The binder covers a largely helical surface of a dienelactone hydrolase domain-containing protein from Pseudogymnoascus destructans, where hydrophobic side chains lie among charged ones beside a loop. It is a 112-residue nanobody, numbered sequentially along its chain. All structures and binding effects here are computed estimates, untested by experiment.

Target: MQRYDYVVRNLKGEGLLDSGYLAHPSFITTDEFLAITKPVSIAASEIDSIFTQKNRYDAEKILIDLKIPFQINVYGGVDHGFALRADMSVQKNLYAMEDAFKQAVTWFENWL

Starting binder: EVQLVESGGGLVQAGGSLRLSCVASGITGPPEFQAWYRQPPGNERDWVATIFRTVTFYADSVKGRFTVSRDNAKNTLYLQMNSLEPEDTATYYCWDLEYRIWGQGTLVTVSS

A model of the two together, with the target as the first chain:
Amino acid sequence: MQRYDYVVRNLKGEGLLDSGYLAHPSFITTDEFLAITKPVSIAASEIDSIFTQKNRYDAEKILIDLKIPFQINVYGGVDHGFALRADMSVQKNLYAMEDAFKQAVTWFENWL
Amino acid sequence: EVQLVESGGGLVQAGGSLRLSCVASGITGPPEFQAWYRQPPGNERDWVATIFRTVTFYADSVKGRFTVSRDNAKNTLYLQMNSLEPEDTATYYCWDLEYRIWGQGTLVTVSS
């Protein structure tokens, strides 16, 4: 399905910004967030020097002001890139990756 | 008691094909989230492919060559592996999220 084509790319931080789903997004500016038009679900890692805690707070504020449906999940204890570059025998990494897949599918089914 | 049993591994030459099976026993409802992982000798366990409900996701390294599918009447998860490369050599594990269980693994060896 075309709407799911970007899920794996976005789990790498490389995908389309206005896709409806973002995972630990890389180098997204305020202006890029302001340009979002679709309901958006974000899967974020707690330990992230690229999409920082401040960036998450700013993103939340922008999405609230835009009045679009949104969801933000923050996975505690995992690093930027947790889904595809981490050891899957470690429970926190496995949980975060699999929940991020479920998050994307559930979001598209209900909002997009 | 729920069990996952993988089969279908073996020795195959590069360019060849194999189909792995993972039979679930003791389950009480249709599975939702099942996946294949692989562990190359001496390395970490890596994600290969996921099926969540009817949606499938693939790691970049296998996309276009591997297909995950499920036959719920037989309680069997499949991984069709085509165009195999020596880098695909690993023990392949199936995983069921709802029961949080791994299979015991099936070894795939791809020779050049």
């Amino acid at each position: 399905m075309q709407r799911y084509d970007y899920v794996v790319r976005n789990l790498k931080g490389e995908g389309l910004l206005d896709s409806g789903y973002l995972a630990h997004p890389s180098f997204i500016t305020t202006d890029e967030f302001l340009a979002i038009t679709k309901p958006v679900s974000i899967a974020a890692s707690e330990i992230d020097s690229i999409f920082t805690q401040k960036n998450r707070y700013d993103a939340e504020k922008i999405l609230i002001d835009l009045k679009i449906p949104f969801q933000i999940n923050v996975y505690g204890g995992v690093d930027h890139g947790f889904a595809l570059r981490a050891d899957m025998s470690v429970q926190k990494n496995l949980y975060a990756m699999e929940d991020a897949f479920k998050q994307a599918v559930t979001w598209f089914e209900n909002w997009l | 008691e729920v069990q996952l049993v993988e089969s279908g591994g073996g020795l195959v030459q590069a360019g060849g094909s194999l189909r792995l099976s993972c039979v679930a026993s003791g389950i009480t409802g249709p599975p939702e989230f099942q996946a294949w992982y692989r562990q190359p000798p001496g390395n970490e366990r890596d994600w290969v492919a996921t099926i969540f409900r009817t949606v499938t996701f693939y790691a970049d390294s296998v996309k276009g060559r591997f297909t995950v599918s499920r036959d719920n009447a037989k309680n069997t998860l499949y991984l069709q592996m085509n165009s195999l490369e020596p880098e695909d050599t690993a023990t392949y594990y199936c995983w069921d999220l709802e029961y949080r269980i791994w299979g015991q693994g099936t070894l795939v060896t791809v020779s050049s």

Substitutions are always in the binder. Each variant is made from and compared with the parent, the best design so far.

F52 in CDR2 rests against target K102 and V105. How does predicted affinity respond to F52W? It falls sharply, and no reliable complex emerges. The larger indole may not fit against this helix.

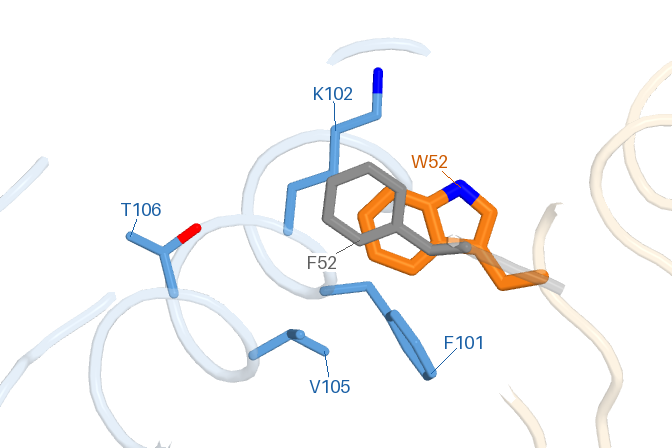
F52W near target K102 and V105, with the old side chain gray, the new one orange and target residues blue. Dashes in these pictures mark polar contacts in a single prediction; the text follows the consensus of the predictions, so the two can differ.

F33 in CDR1 lies against target E98 and K102, while Y58 in CDR2 grazes target V8. Should F33V with Y58V worry us? Yes, binding is predicted to be much worse, with no dependable placement. Valine may be too short to replace the F33 ring, though either substitution could be responsible.

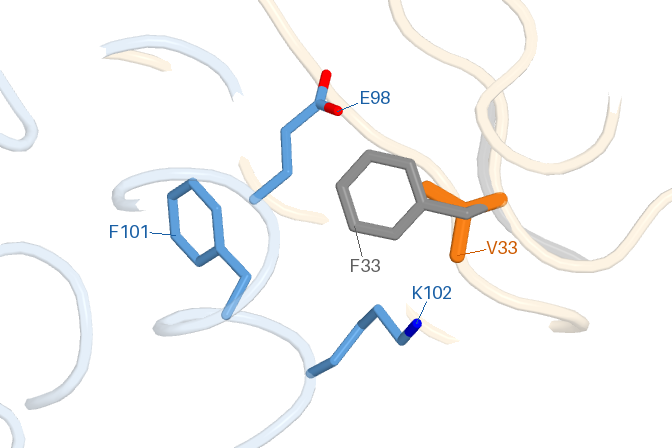
F33V, laid onto the parent's pose, near target E98, F101 and K102.

Beside F52 and its contacts with target K102 and V105, binder V55 touches target Y4 and V105. Does F52H with V55A improve binding? No, predicted binding is far weaker and the complex is uncertain. Both substitutions reduce hydrophobic surface near target V105, a possible cause.

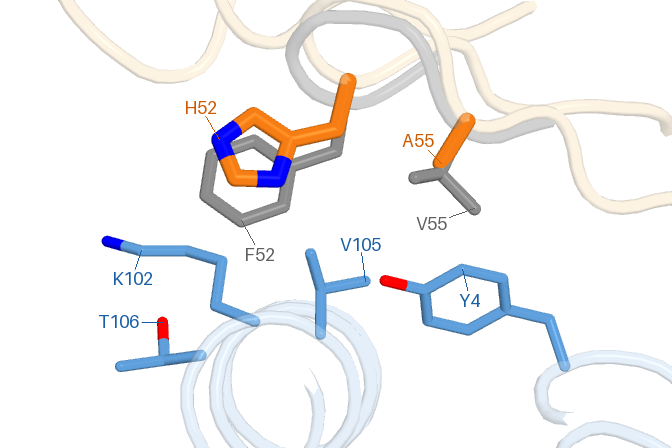
F52H and V55A, laid onto the parent's pose, near target Y4, K102 and V105.

F57 in CDR2 nestles among target Y4, V7, V8, F101 and V105, close to where F52 meets K102 and V105. True or false: with F52M and F57V, the variant binds less well than the parent? True, and by a wide predicted margin, with no convincing binding arrangement. Removing both rings probably leaves the hydrophobic patch poorly covered.

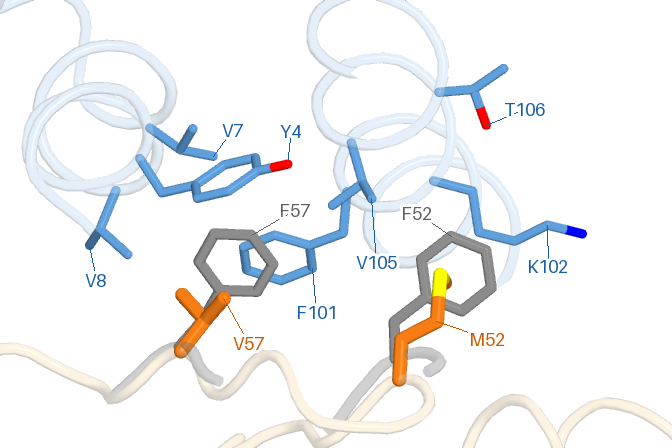
F52M and F57V, laid onto the parent's pose, near target Y4, V8, F101 and V105.

W95 in CDR3 presses against target L94 and E98 and hydrogen-bonds to that glutamate. What does W95H do to predicted affinity? It rises, and this variant becomes the parent. Histidine keeps the L94 contact and the hydrogen bond but no longer packs against target E98. Binder L97 now reaches that glutamate, while F33 shifts from it toward target V105, and F52 from target K102 toward E109. The compact ring may let its neighbors settle more comfortably.

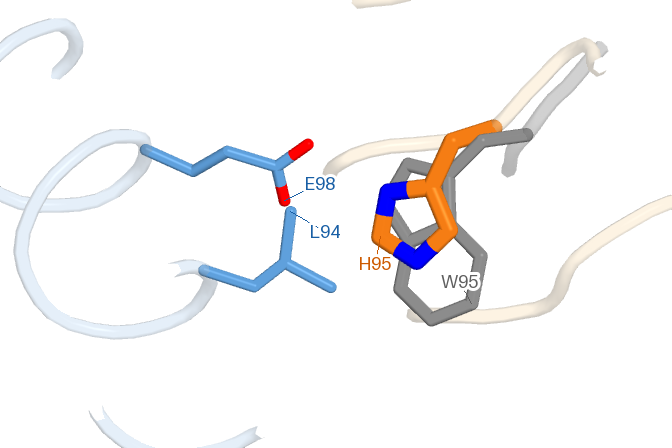
W95H beside target L94 and E98.

Binder Y58 only brushes target V8. Is Y58R cause for concern? No, it seems to leave predicted binding alone, and the parent stays. Arginine is equally peripheral, which probably explains the tolerance.

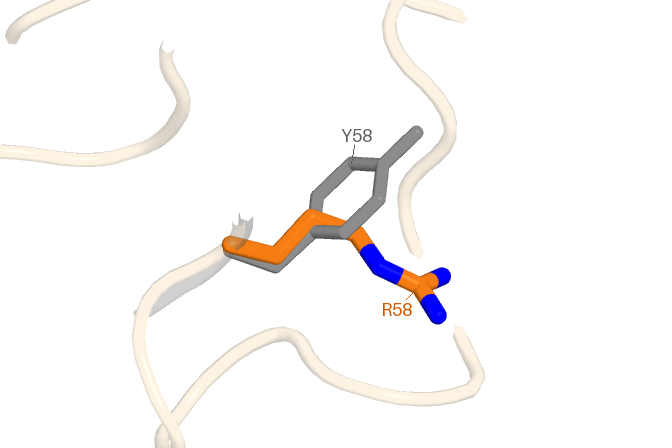
Y58R, with no target residue close enough to be drawn.

Binder H95 touches target L94 and hydrogen-bonds to target E98. Does H95Y make binding better? No, it is expected to be much worse, and the binder finds no clear position. Size alone is unlikely to explain this, since tryptophan was accommodated. Tyrosine may put its hydrogen-bond donor in the wrong place.

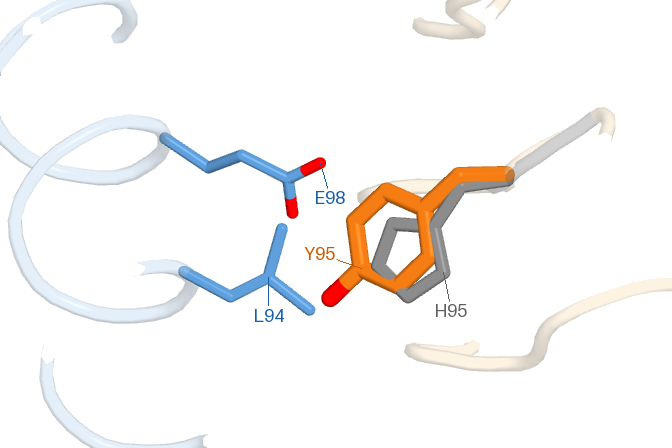
H95Y, laid onto the parent's pose, beside target L94 and E98.

R100 in CDR3 leans on target Y95 and forms a salt bridge with target D99, though it also lies near the like-charged K102. True or false: R100M weakens binding? True, predicted binding drops steeply, leaving no trustworthy complex. Methionine relieves the repulsion but cannot form the salt bridge, so the charge may matter.

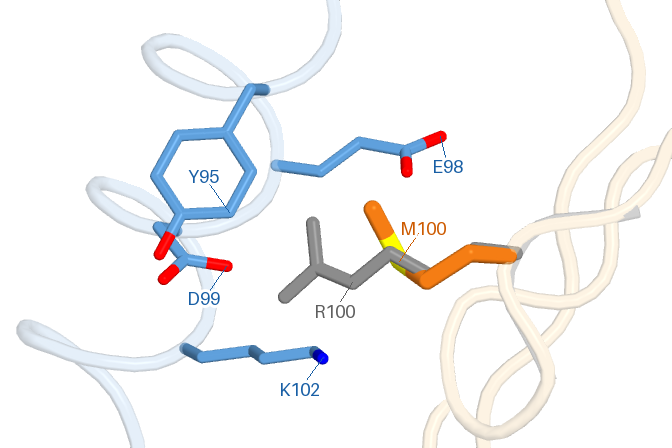
R100M, laid onto the parent's pose, near target Y95, D99 and K102.

In this parent, binder V55 contacts target Y4. How does predicted affinity change with V55A? It holds steady, and the parent is kept. Alanine still reaches Y4. This suggests that F52H was the costlier half of the earlier pair, although that parent was different.

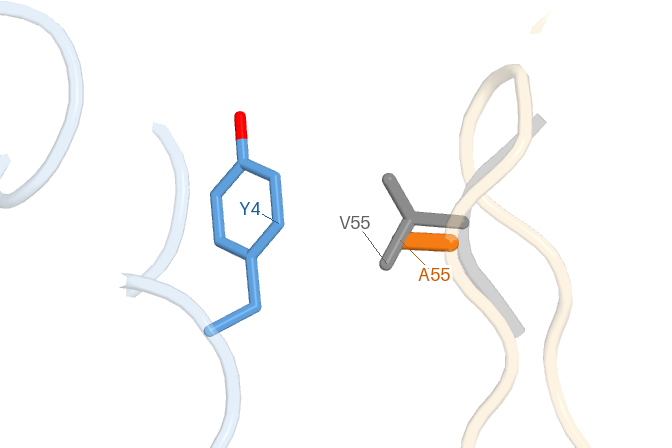
V55A beside target Y4.

T50 in CDR2 sits against target F101, and binder Y58 skims target V8. Should we worry about T50D with Y58W? Yes, predicted binding worsens greatly, and no credible complex forms. Burying a carboxylate against phenylalanine is probably costly, but the bulky tryptophan could also contribute.

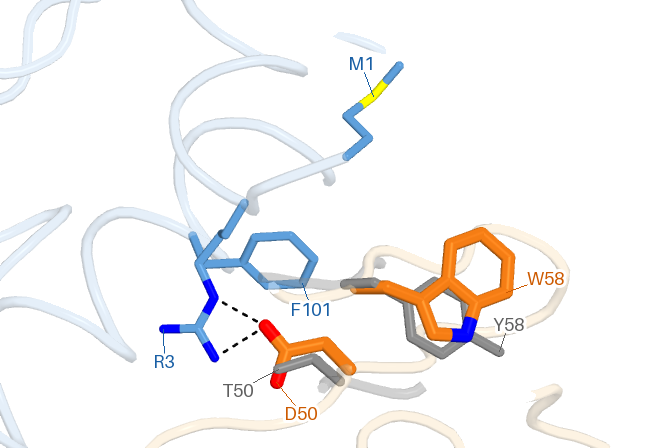
T50D and Y58W near target M1, R3 and F101.

L97 in CDR3 lies against target E98 and K102, and its backbone hydrogen-bonds to that lysine. Does L97F strengthen binding? No, predicted binding stays about the same, so the parent stands. Phenylalanine touches the same residues without the hydrogen bond. Extra hydrophobic bulk seems to offer little between these charged side chains.

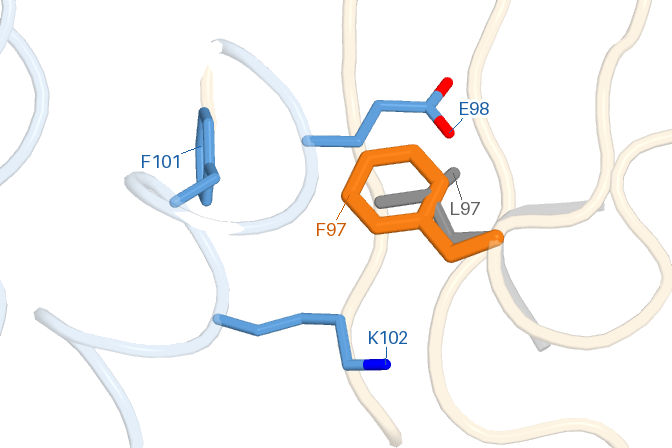
L97F near target E98, F101 and K102.

Binder L97 thus retains its packing on target E98 and K102 and its backbone bond. True or false: L97G weakens binding? False; it is predicted to bind better and becomes the parent. Glycine keeps only the backbone bond to K102, and the binder's own E98 gains a salt bridge to that lysine. F33 returns to target E98 and F52 to K102, giving up V105 and E109 respectively, while F57 loses target Y4. The extra room or flexibility may help CDR3 fit around the lysine.

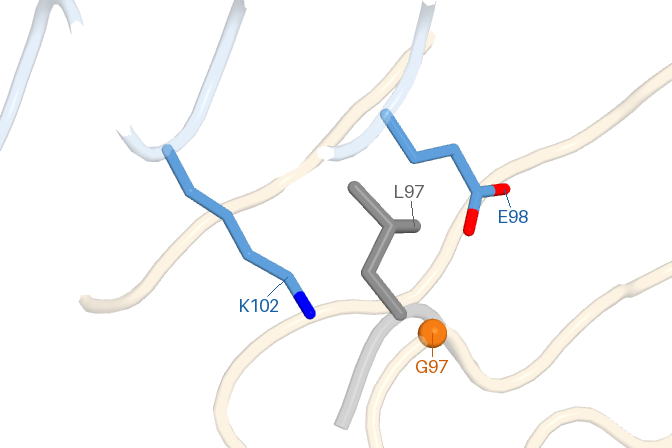
L97G near target E98 and K102.

T56 in CDR2 has no consistent contact with the target. What happens to predicted affinity with T56I? It is essentially unchanged, and the substitution is not kept. Isoleucine makes no lasting contact either, which may explain the indifference, although binder V55 picks up target V105 and F57 regains Y4.

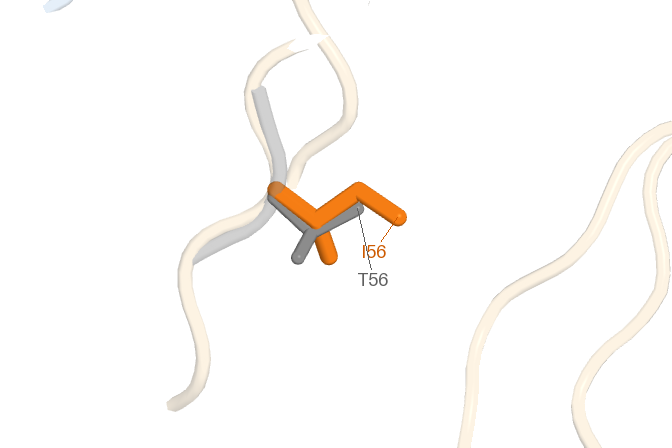
T56I, with no target residue near enough to be shown.

Binder R100 now touches target Y95 and remains near K102, without its earlier salt bridge. Is R100A a risk? Yes, binding is predicted to suffer badly, with no well-defined complex. Since methionine also fared poorly, arginine seems to supply something beyond bulk, perhaps support for the CDR3 loop. Its contacts alone do not explain so large a loss.

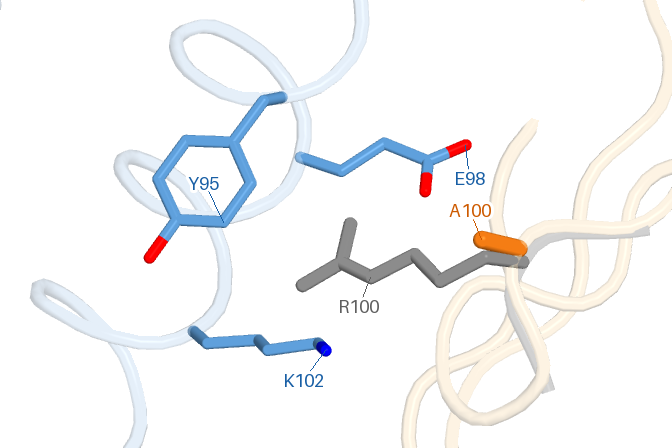
R100A, laid onto the parent's pose, near target Y95, E98 and K102.

Binder H95 still contacts target L94 and hydrogen-bonds to target E98. Does H95V help binding? No, predicted binding is far poorer, and the binder cannot be placed reliably. Valine offers no side-chain hydrogen bond. The tolerated residues, tryptophan and histidine, share a ring NH, which may be what this glutamate needs.

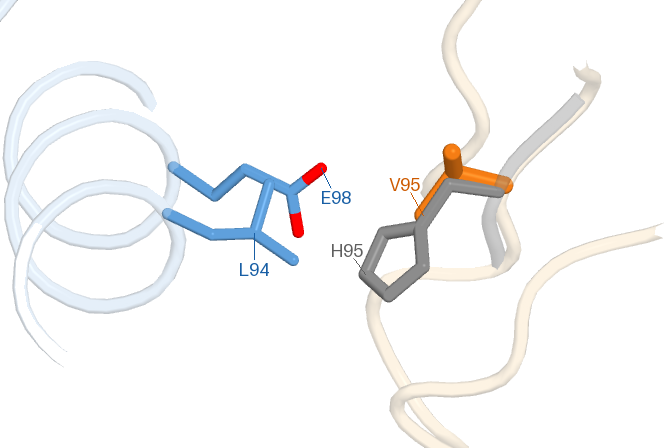
H95V, laid onto the parent's pose, beside target L94 and E98.

Binder F52 covers target K102 and V105, and its neighbor R53 forms a salt bridge with target E109. True or false: F52G with R53S binds less well than the parent? True, the predicted loss is large and the arrangement uncertain. The pair removes both a ring and a charge partner, and their costs cannot be separated.

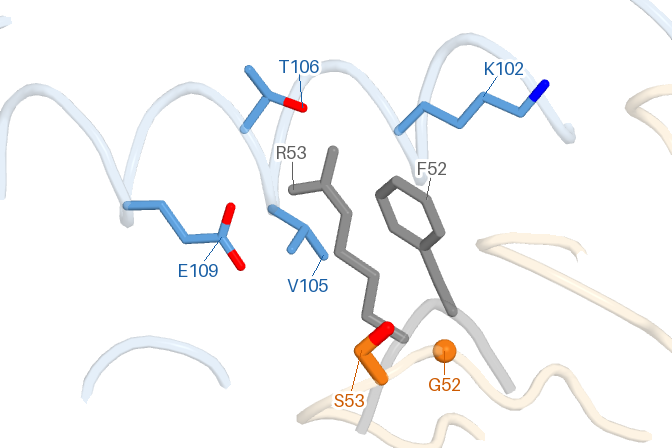
F52G and R53S, laid onto the parent's pose, near target K102, V105 and E109.

A35 in CDR1 hardly reaches target E98. How does A35H affect predicted affinity? It falls, so the parent remains. Histidine packs against the glutamate and hydrogen-bonds to it, and F57 regains target Y4, but binder G97 loses its backbone bond to K102. Binder Y37 and H95 already serve this glutamate in the parent, so the added ring may crowd the site.

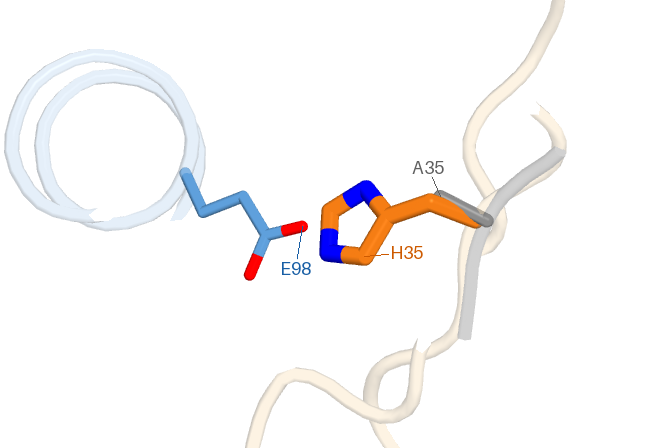
A35H beside target E98.

Binder T50 now only grazes target F101, while binder E98 in CDR3 forms a salt bridge with target K102. Should T50L with E98D worry us? No, the pair is predicted to enhance binding, and this variant becomes the parent. Leucine packs against F101, the shorter aspartate scarcely reaches K102, and binder V55 and F57 gain target V105 and Y4 respectively. Better hydrophobic packing may outweigh the lost salt bridge, but neither substitution is tested alone.

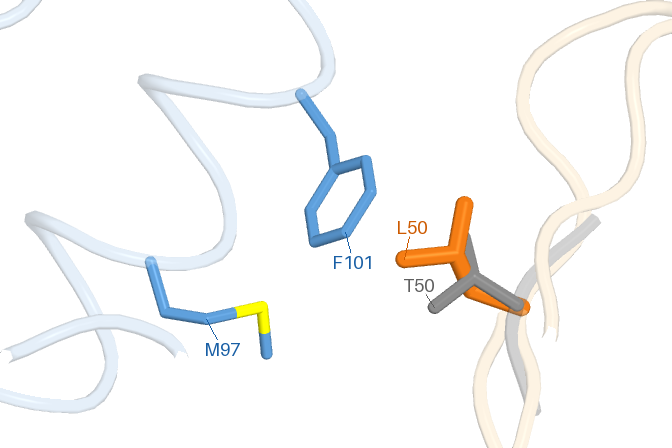
T50L near target M97 and F101.

Binder F57 spans target Y4, V7, V8, F101 and V105. Does F57L improve binding? No, it is predicted to bind worse and is not kept. Leucine retains V7, V8 and F101 but misses Y4 and V105. Binder F52 and V55 gain target F101, and W47 hydrogen-bonds to the backbone of target A83. However, W47 loses target L84 and F101, and Y37 loses M97. The broad ring appears to bridge this patch better.

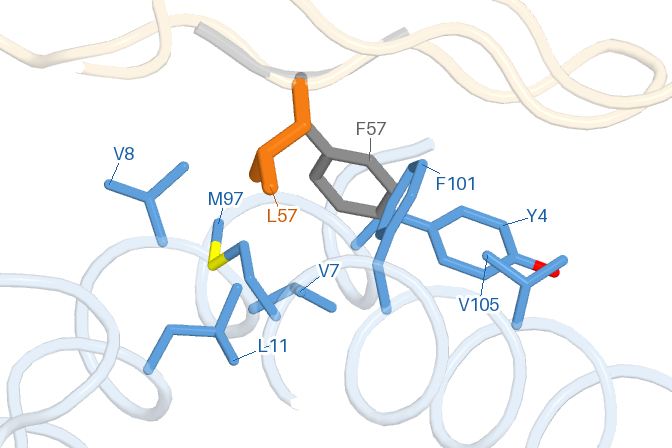
F57L among target Y4, V7, V8, F101 and V105.

The best design overall carries T50L, W95H, L97G and E98D. It is predicted to bind far better than the starting nanobody, with moderate confidence in the modeled interface.

Final binder: EVQLVESGGGLVQAGGSLRLSCVASGITGPPEFQAWYRQPPGNERDWVALIFRTVTFYADSVKGRFTVSRDNAKNTLYLQMNSLEPEDTATYYCHDGDYRIWGQGTLVTVSS

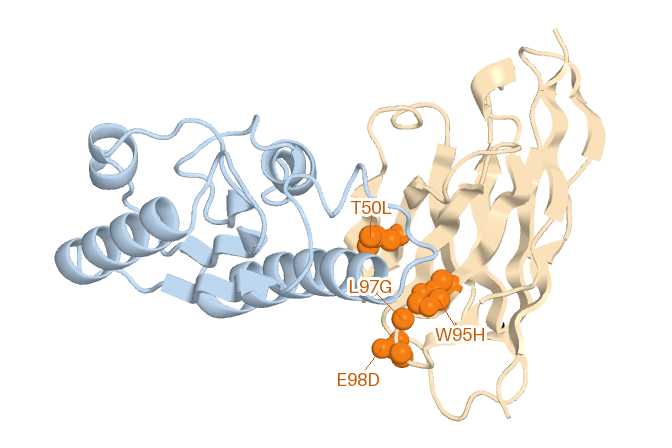
The final complex, with the target pale blue, the binder pale orange and side chains that differ from the start as orange spheres.

The predictions favor a binder that covers the target's hydrophobic patch around Y4, V7, V8, F101 and V105 with phenylalanine at 52 and 57, and probably leucine at 50. Around target E98 and K102, they favor histidine at 95 as a compact hydrogen-bond donor, glycine at 97 and a small residue at 35, with F33 retained. Arginine is preferred at 100, although it makes no steady contact in the final model.

The framework also carries the modeled interface, though it is never varied. Binder Y37, W47 and W102 cover target L84, M88, L94, M97 and F101, while R45 hydrogen-bonds to the loop at D87 and M88. At the edges, binder R53 pairs with target E109 and D60 with target K12.

Binder positions 55, 56 and 58 tolerate the single substitutions tried, without predicted gain. The models argue against replacing the phenylalanines at 52 and 57, putting tyrosine or valine at 95, removing R100, crowding position 35 and, less certainly, placing a negative charge against target F101.